# Reshaping an antibody against the monooxygenase YcnE

The surface of YcnE covered by this antibody runs from a helical stretch, through a short loop, onto neighboring beta strands. Glutamine, aspartate and asparagine give one end a polar character, while phenylalanine, valine, leucine and isoleucine form a hydrophobic patch beside it. The target is a monooxygenase from Enterobacterales, and the binder is an antibody Fv. Every structure and binding effect described here comes from computation, not measurement.

Target sequence: MSEVRIVATLIAKPEHKAAIHSAVERVVEPSRQEMGNIQYDLHEEIGHKGTYVFFEVWASQEAVDRHNNTVHFQNFVKEVEGKLETLDIKVLHQIA

Starting antibody: VH: QVQLQQPGAELVKPGASVKLSCKASGYTFTNHEIHWVKQRPGRGLEWIGRIYPLFAFPKYNEKFKSKATLTVDKPSSTAYMQLSSLTSEDSAVYYCARVVIYEDGRLDYWGQGTTVTVSS VL: QAVVTQESALTTSPGETVTLTCRSSTGAVADIYYANWVQEKPDHLFTGLIGGTTNRIPGVPARFSGSLIGNKAALTITGAQTEDEAIYFCALLYDRIFVFGGGTKLTVL

Co-folded model of the target and the binder:
Amino acid sequence: MSEVRIVATLIAKPEHKAAIHSAVERVVEPSRQEMGNIQYDLHEEIGHKGTYVFFEVWASQEAVDRHNNTVHFQNFVKEVEGKLETLDIKVLHQIA
Amino acid sequence: QVQLQQPGAELVKPGASVKLSCKASGYTFTNHEIHWVKQRPGRGLEWIGRIYPLFAFPKYNEKFKSKATLTVDKPSSTAYMQLSSLTSEDSAVYYCARVVIYEDGRLDYWGQGTTVTVSS
Amino acid sequence: QAVVTQESALTTSPGETVTLTCRSSTGAVADIYYANWVQEKPDHLFTGLIGGTTNRIPGVPARFSGSLIGNKAALTITGAQTEDEAIYFCALLYDRIFVFGGGTKLTVL
């Protein structure tokens, strides 16, 4: 009932597109293996190379907190730090 | 016991810079945003900007974009705001506040504020 | 940029119910914003009261409630107490950006 739904958009700096692409791909499978992950899907926006969108559903706030502290996610954070033009995180509740 | 600790006062000269600290405790620092707010007597509260410590990624009120720089130090759970090219208009009390973004964006805990006095 | 308007001052008495309001220049609060209410007591003591327009922050006394009234956000204190004498700020949230009202000085006599 207290699911957490997240849409995260990352836009790579032009000179860092390859590094960001590798980082966002690498974080997916370990995140899907976490207790409390319901959905963790990576997309690249059509027509906009270097723009990535994650659709995430977590069972609880506690699951998100654990995810943020995993080694794989902390490595991801380090890999992308300083290389993003834009970072946008939308936290959502479902209405239909 | 969530706490945001700020130094009480800073006396600075015009044209200088100052770096204000906000040390968080009692929660996982990287899970919530830190927002910065300016208060001058008779002028209410002005939102300066926010930073999400997990990614160290700030967002600024356009009015403050050339004045303030927001950073974090994750190991010490401390957020910082640097104010540059200080003038008398920068004399104010500056607060950090925690925002819980996973629900409704609640401004729940506030620091005690740092009084910055710009005087020659 | 939105201008957020609050009553500059209100006076009430202990035991009375008082309502503070918060209006946006850009339209009805219900259509655009979540409202936060924050209390300032002497020596710059800020305490969050309400988030998400209606949600009391844990630890806040039940006499404080948030609502929508017409085009405005509202903070209602049911059974005001002398310690409720303070300045109350409305902060309207859109796109994770806050715009603050000028604050309402509540006097409890």
């Amino acid at each position: 009932m207290s699911e957490v739904r997240i849409v995260a958009t990352l836009i790579a700096k032009p000179e860092h597109k390859a590094a960001i692409h590798s980082a966002v791909e690498r974080v997916v499978e370990p995140s899907r293996q976490e207790m409390g992950n319901i959905q963790y899907d990576l997309h690249e926006e059509i027509g906009h190379k270097g723009t990535y969108v994650f659709f995430e559903v977590w069972a609880s706030q506690e699951a998100v907190d654990r995810h943020n502290n995993t080694v794989h996610f902390q490595n991801f954070v380090k890999e992308v730090e300083g290389k993003l033009e834009t970072l946008d995180i939308k936290v959502l509740h479902q209405i239909a | 016991q969530v706490q945001l600790q700020q130094p009480g006062a800073e006396l600075v000269k015009p044209g200088a810079s100052v770096k204000l600290s906000c040390k968080a405790s009692g929660y996982t620092f990287t899970n919530h945003e830190i927002h910065w707010v300016k208060q001058r007597p008779g002028r209410g509260l002005e939102w300066i900007g926010r930073i999400y410590p997990l990614f160290a990624f700030p967002k600024y009120n356009e009015k403050f974009k050339s004045k303030a720089t927001l950073t974090v130090d994750k190991p010490s759970s401390t957020a910082y705001m640097q104010l540059s090219s200080l003038t008398s208009e920068d004399s104010a009390v500056y607060y950090c506040a925690r925002v819980v973004i996973y629900e409704d964006g609640r401004l729940d805990y506030w620091g005690q504020g740092t009084t910055v006095t710009v005087s020659s | 940029q939105a201008v957020v308007t609050q009553e500059s001052a209100l006076t009430t008495s202990p035991g009375e119910t008082v309502t503070l309001t918060c209006r946006s220049s850009t339209g009805a609060v219900a259509d655009i914003y979540y409202a936060n209410w924050v209390q300032e007591k002497p020596d710059h003591l800020f305490t969050g009261l309400i988030g998400g327009t209606t949600n009391r922050i844990p630890g806040v006394p039940a006499r404080f409630s948030g609502s929508l009234i017409g085009n405005k956000a509202a903070l209602t204190i049911t059974g005001a107490q002398t310690e409720d004498e303070a300045i109350y700020f409305c902060a309207l949230l859109y796109d994770r950006i806050f715009v603050f009202g000028g604050g309402t000085k509540l006097t409890v006599l």

Numbering is sequential along each chain. Antibody residues are marked heavy or light, and all others belong to the target.

At the outset, heavy Leu54, Phe55 and Phe57 of CDR-H2 cover the hydrophobic patch, with heavy Tyr52 against Ile89. Heavy Asn31 hydrogen bonds to Asp65 and Asn68, heavy Tyr102 rests on Gln61 and Val64, and light Arg96 hydrogen bonds to the Ile89 backbone. Each mutant is compared with the parent sequence, meaning the best design up to that point.

## Heavy Val100Tyr

With heavy Val100Tyr in CDR-H3, the modelled interaction gets stronger. The valine makes no steady contact, whereas the tyrosine hydrogen bonds to Gln61. A longer side chain with a polar tip probably suits this exposed helix because it can reach across the gap. This mutant becomes the parent sequence.

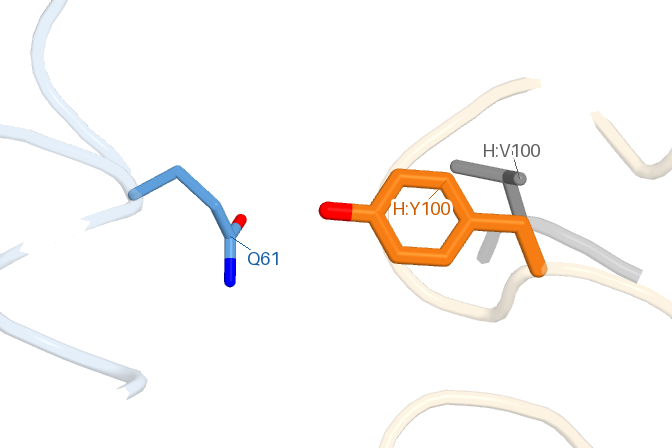
Heavy Val100Tyr beside Gln61, with the old side chain in gray, the new one in orange and target residues in blue. Only one of the repeated predictions is pictured each time, with dashes for its possible hydrogen bonds; the text follows the consensus of the predictions, so the two can differ.

## Heavy His32Tyr/Glu103Ser

Heavy His32Tyr/Glu103Ser is predicted to stabilize the complex. Neither position holds a steady target contact before or after, so the effect may be indirect. Heavy Tyr100 now lies against Gln61 and Asp65 and hydrogen bonds to the latter. Meanwhile, heavy Asn31 loses its bond to Asp65, and heavy Phe55 leaves Phe73 and Ile89. Both replacements are carried forward, with their separate contributions unknown.

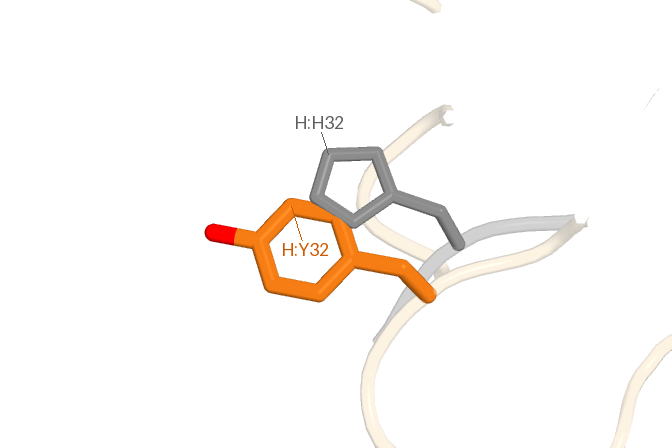
Heavy His32Tyr, with no target residue near enough to draw.

## Heavy Ile101Leu/light Arg96Asn

Affinity is expected to fall with heavy Ile101Leu/light Arg96Asn. Heavy position 101 trades a glancing touch on Val91 for one on Gln61. In CDR-L3, light Arg96 grazes Ile89, while the shorter, uncharged asparagine has no steady partner. Nearby aromatic residues gain some packing, so the contacts do not readily explain the loss. The parent sequence stays.

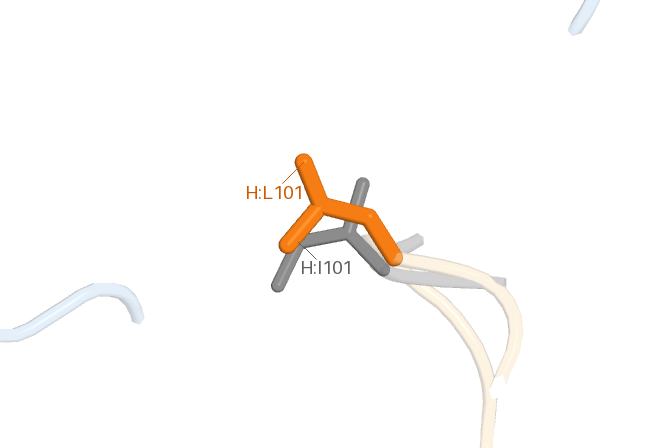
Heavy Ile101Leu, with no target residue within drawing range.

## Heavy Arg106Ala/light Arg96Asn

Heavy Arg106Ala/light Arg96Asn is predicted to destabilize the complex. Heavy position 106 has no steady target contact either way, and light position 96 again loses its slight touch on Ile89. The shared replacement casts suspicion on light Asn96, though it is not isolated. Removing positive charge may also be unhelpful against an acidic target. Neither change is kept.

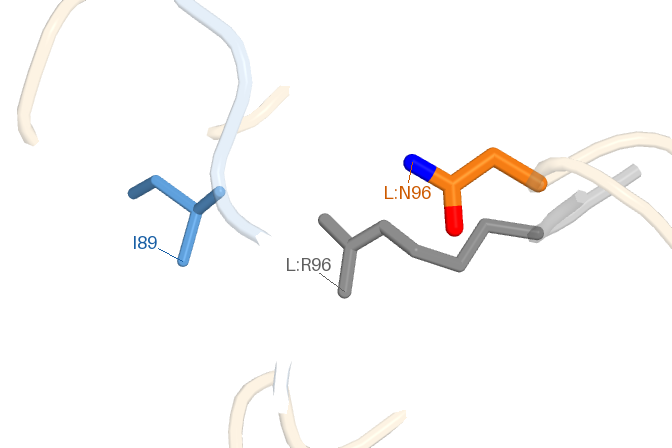
Light Arg96Asn next to Ile89.

## Heavy Asn31Leu/Tyr100Val

The modelled interaction gets much weaker with heavy Asn31Leu/Tyr100Val, and no reliable pose emerges. In the parent sequence, heavy Asn31 skims Asp65, Asn68 and Asn69, while heavy Tyr100 packs and hydrogen bonds at Asp65. Two side chains unable to hydrogen bond plausibly suit this polar helix poorly, but their actual contacts are unknown. The pair is dropped.

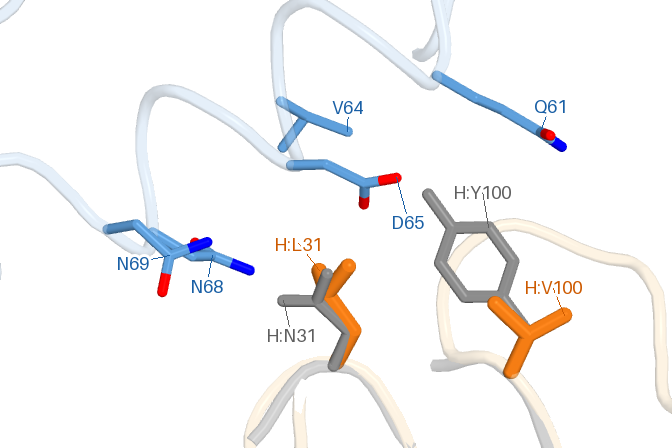
Heavy Asn31Leu/Tyr100Val laid onto the parent's pose, near Gln61, Val64, Asp65, Asn68 and Asn69.

## Heavy Asn31Tyr/Phe57Thr

Heavy Asn31Tyr/Phe57Thr is expected to reduce affinity sharply, and this mutant cannot be placed with confidence either. Threonine removes the ring that covers Leu84, Thr86 and Leu87, while tyrosine adds bulk beside the polar helix. Lost packing or crowding could each be responsible. The parent sequence is retained.

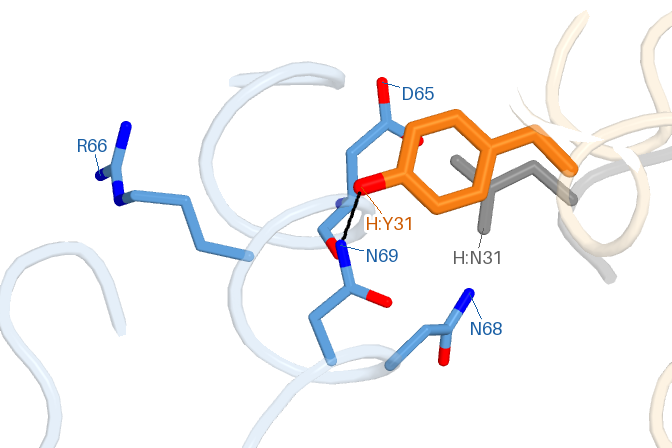
Heavy Asn31Tyr near Asp65, Arg66, Asn68 and Asn69.

## Heavy Phe55Leu/Phe57Leu

A large destabilization is predicted for heavy Phe55Leu/Phe57Leu. At heavy position 55, leucine keeps Val77 and Leu87 but gives up Phe76 and Val80. At heavy position 57, it keeps only Leu87, losing Leu84 and Thr86. Hydrophobicity alone seems insufficient here: broad rings span more of the patch than leucines can. Both phenylalanines stay.

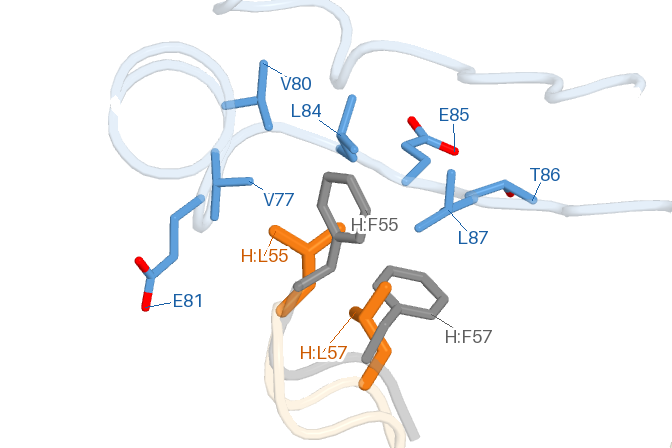
Heavy Phe55Leu/Phe57Leu facing Val77, Val80, Leu84, Thr86 and Leu87.

## Heavy Leu54Phe

Heavy Leu54Phe makes the modelled interaction weaker. The leucine sits against Asn68 and Val77, and phenylalanine keeps both while adding Phe73 and Gln74. The extra contacts do not account for the result, though the larger ring might fit this spot with some strain. Leucine is kept.

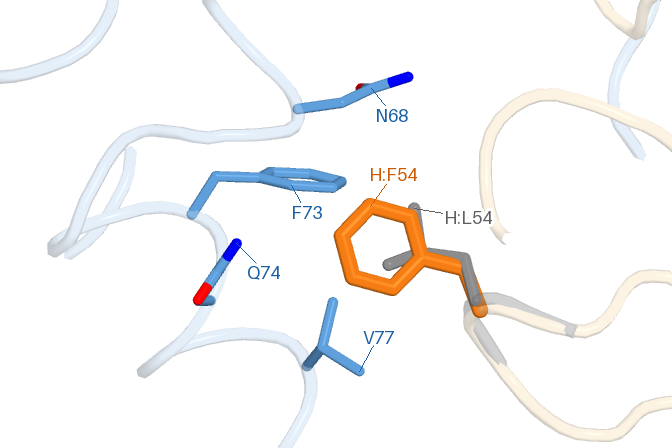
Heavy Leu54Phe among Asn68, Phe73, Gln74 and Val77.

## Heavy Phe57Trp/Tyr100Thr

For heavy Phe57Trp/Tyr100Thr, expected affinity drops steeply and the pose is uncertain. Tryptophan may be too large for the phenylalanine's place on Leu84, Thr86 and Leu87. Threonine has a hydroxyl but probably lacks the tyrosine's reach toward Gln61 and Asp65. The effects cannot be separated, and neither replacement is adopted.

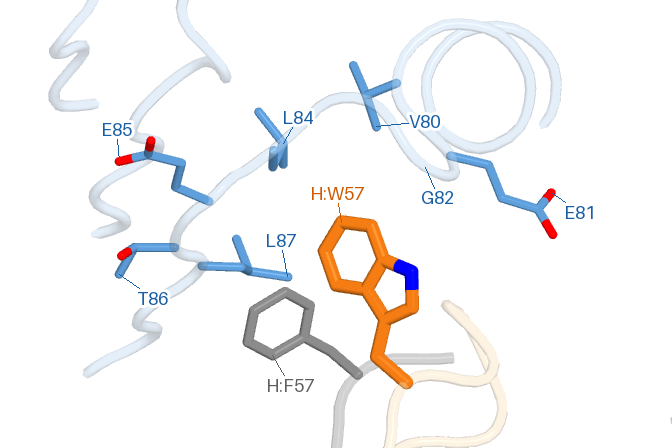
Heavy Phe57Trp near Val80, Glu81 and the stretch from Leu84 to Leu87.

## Heavy Tyr52Phe/Tyr100Trp

Heavy Tyr52Phe/Tyr100Trp is predicted to destabilize the complex considerably. Heavy Phe52 meets Ile89 just as the tyrosine does. Heavy Trp100 preserves the packing against Gln61 and Asp65 and the hydrogen bond to Asp65, and it adds Val64. Nothing in these contacts explains such a large loss. The parent sequence stands.

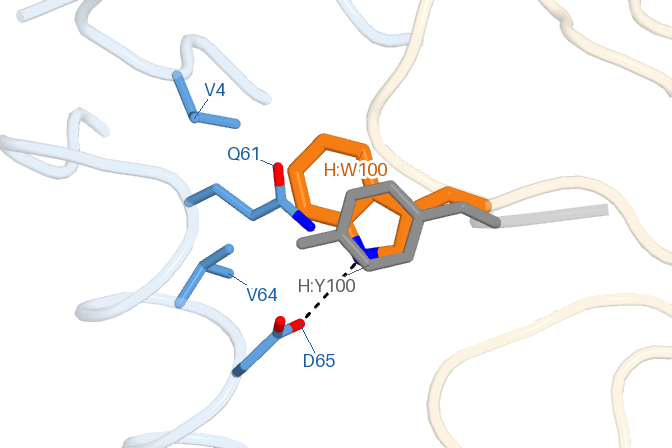
Heavy Tyr100Trp beside Val4, Gln61, Val64 and Asp65.

## Heavy Tyr52Phe

On its own, heavy Tyr52Phe leaves predicted affinity essentially unchanged. Either ring lies against Ile89, so the hydroxyl appears dispensable in this setting. That points to heavy Trp100 as the likely problem in the preceding mutant, perhaps because its bulkier ring fits awkwardly. Heavy Tyr52 remains.

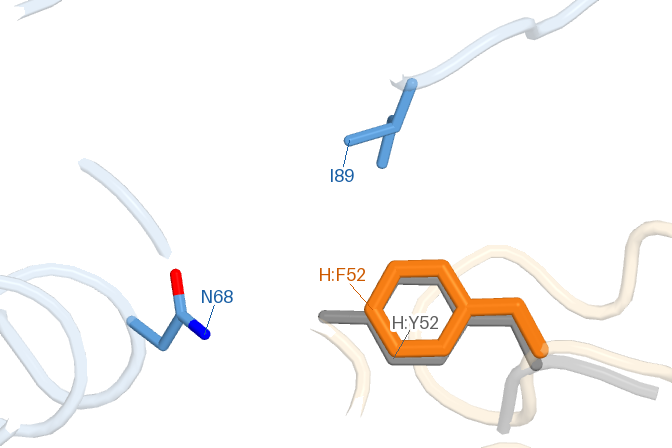
Heavy Tyr52Phe near Asn68 and Ile89.

## Heavy Thr30Gln/Phe57Asn

The modelled interaction weakens with heavy Thr30Gln/Phe57Asn. Where heavy Thr30 only brushes Asn69, glutamine hydrogen bonds to it and to the Asn68 backbone. Heavy Asn57 touches Leu87 and bonds to its backbone but abandons Leu84 and Thr86. A salt bridge from heavy Lys74 to Glu81 also disappears. The new hydrogen bonds apparently fail to repay these losses, and the mutant is set aside.

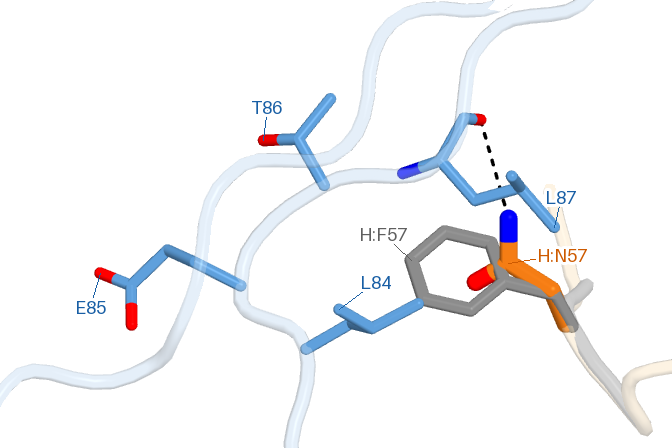
Heavy Phe57Asn alongside Leu84, Glu85, Thr86 and Leu87.

## Light Ile57Val

Light Ile57Val has no appreciable effect on the complex's predicted stability. Neither side chain at this CDR-L2 position makes steady contact with the target, so trimming one carbon plausibly matters little. The parent sequence is unchanged.

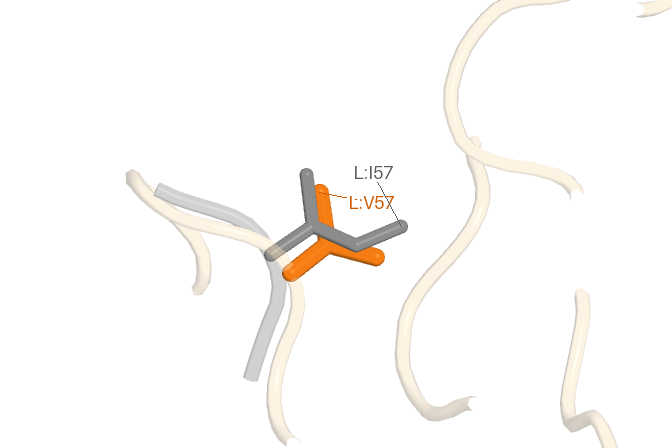
Light Ile57Val, with no target residue close enough to show.

## Heavy Phe55Tyr/Ala56Gly

Heavy Phe55Tyr/Ala56Gly is expected to reduce affinity. The tyrosine retains Val77, Val80 and Leu87 but loses Phe76, and glycine gives up the alanine's faint contact with Glu81. A hydroxyl may be unwelcome in this hydrophobic patch, or glycine may loosen the loop. Neither replacement goes forward.

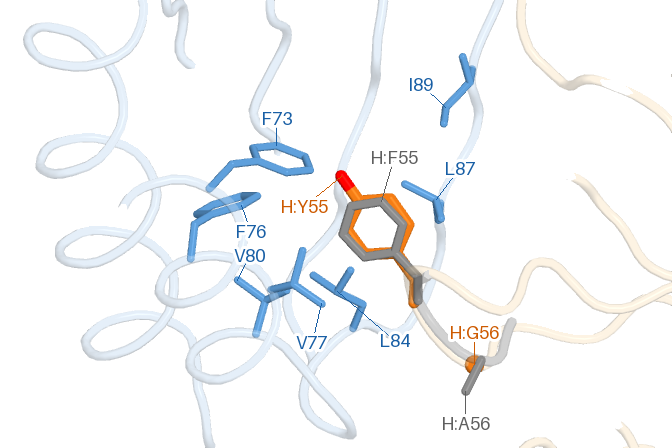
Heavy Phe55Tyr/Ala56Gly facing Phe73, Phe76, Val77, Val80, Leu84, Leu87 and Ile89.

## Heavy Tyr100Val/Ser103Glu

Restoring two starting residues with heavy Tyr100Val/Ser103Glu makes the modelled interaction far weaker. Valine loses the contacts with Gln61 and Asp65, and heavy position 103 still has no steady partner. Heavy Asn31 recovers its bond to Asp65 and heavy Phe55 regains Phe73 and Ile89, but this is evidently not enough. The result fits an important role for heavy Tyr100, although the glutamate may contribute. Both reversions are discarded.

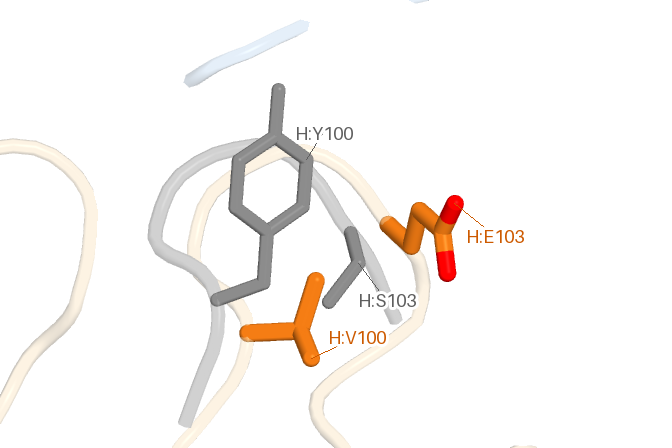
Heavy Tyr100Val/Ser103Glu, with the old binder laid onto the new pose and no target residue near enough to draw.

## Heavy Tyr100Lys/Tyr102Val

Heavy Tyr100Lys/Tyr102Val is predicted to be strongly destabilizing. Despite its charge, lysine makes no salt bridge to Asp65 and touches only Gln61. Heavy Val102 keeps Ile6 and Val64 and adds Val4, Gln61 and Val91, but loses the tyrosine's packing and hydrogen bond at Asn68. Added packing does not appear to make up for the lost polar anchors. Both tyrosines stay.

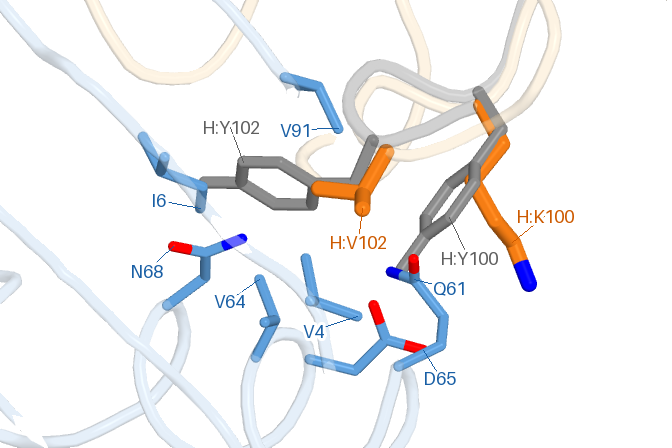
Heavy Tyr100Lys/Tyr102Val amid Val4, Ile6, Gln61, Val64, Asp65, Asn68 and Val91.

## Heavy Ile101Leu/Gly105Gln

Heavy Ile101Leu/Gly105Gln is expected to enhance affinity. Where isoleucine just grazes Val91, leucine settles against both Ile89 and Val91, a good chemical match for this hydrophobic strand surface. Heavy Gln105 makes no steady contact but may reshape the loop. Light Arg96 gains a salt bridge to Asp88 and heavy Phe55 regains Phe73, while the heavy Lys74 bridge to Glu81 and heavy Tyr102 packing at Asn68 are lost.

The same leucine misses this strand packing when paired with light Asn96, so context seems to matter, and neither replacement earns sole credit. Both are kept.

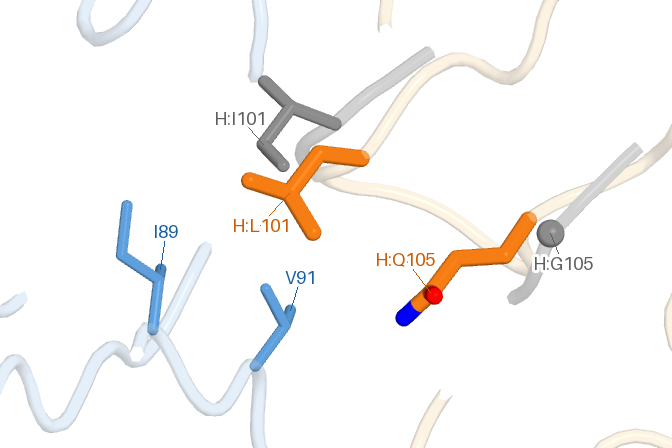
Heavy Ile101Leu/Gly105Gln with Ile89 and Val91.

## The resulting antibody

The best design carries heavy His32Tyr/Val100Tyr/Ile101Leu/Glu103Ser/Gly105Gln and the original light chain. Its modelled interaction is much stronger than that of the starting antibody, and its interface is predicted with confidence.

Final antibody: VH: QVQLQQPGAELVKPGASVKLSCKASGYTFTNYEIHWVKQRPGRGLEWIGRIYPLFAFPKYNEKFKSKATLTVDKPSSTAYMQLSSLTSEDSAVYYCARVYLYSDQRLDYWGQGTTVTVSS VL: QAVVTQESALTTSPGETVTLTCRSSTGAVADIYYANWVQEKPDHLFTGLIGGTTNRIPGVPARFSGSLIGNKAALTITGAQTEDEAIYFCALLYDRIFVFGGGTKLTVL

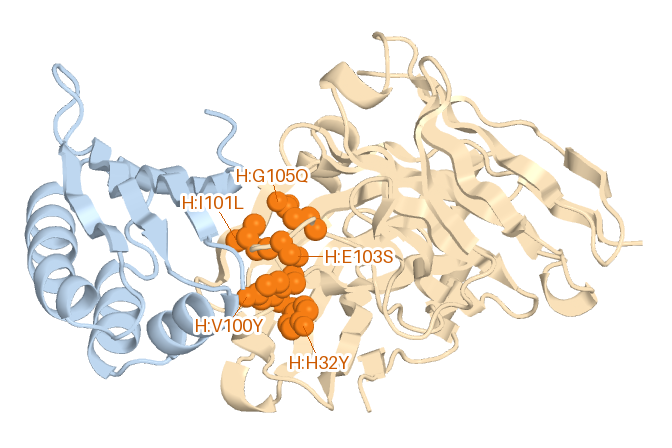
The whole final complex, with the target in pale blue, the antibody in pale orange and side chains that differ from the start as orange spheres.

## What YcnE wants from a binder

On the hydrophobic patch, the predictions favor two phenylalanines: heavy Phe55 over Phe73, Phe76, Val77, Val80 and Leu87, and heavy Phe57 along Leu84 to Leu87. Beside them, heavy position 54 does better with leucine than phenylalanine, and heavy position 52 accepts tyrosine or phenylalanine against Ile89.

At the polar helix, they favor heavy Tyr100, whose ring and hydroxyl engage Gln61 and Asp65. On the strands, the preferred arrangement has heavy Leu101 on Ile89 and Val91, and heavy Tyr102 on Val4 and Ile6, extending to the helical Val64. The long, positive light Arg96 completes it by pairing with Asp88 and bonding to the Ile89 backbone.

The predictions argue against replacing heavy Tyr100, shrinking the CDR-H2 phenylalanines or making them polar, and exchanging light Arg96 for asparagine, although most of that evidence comes from paired replacements. Extra bulk or extra hydrogen bonds do not by themselves improve predicted affinity. This surface seems to reward side chains of the right size, with nonpolar rings on the hydrophobic patch and polar tips that reach its polar edges.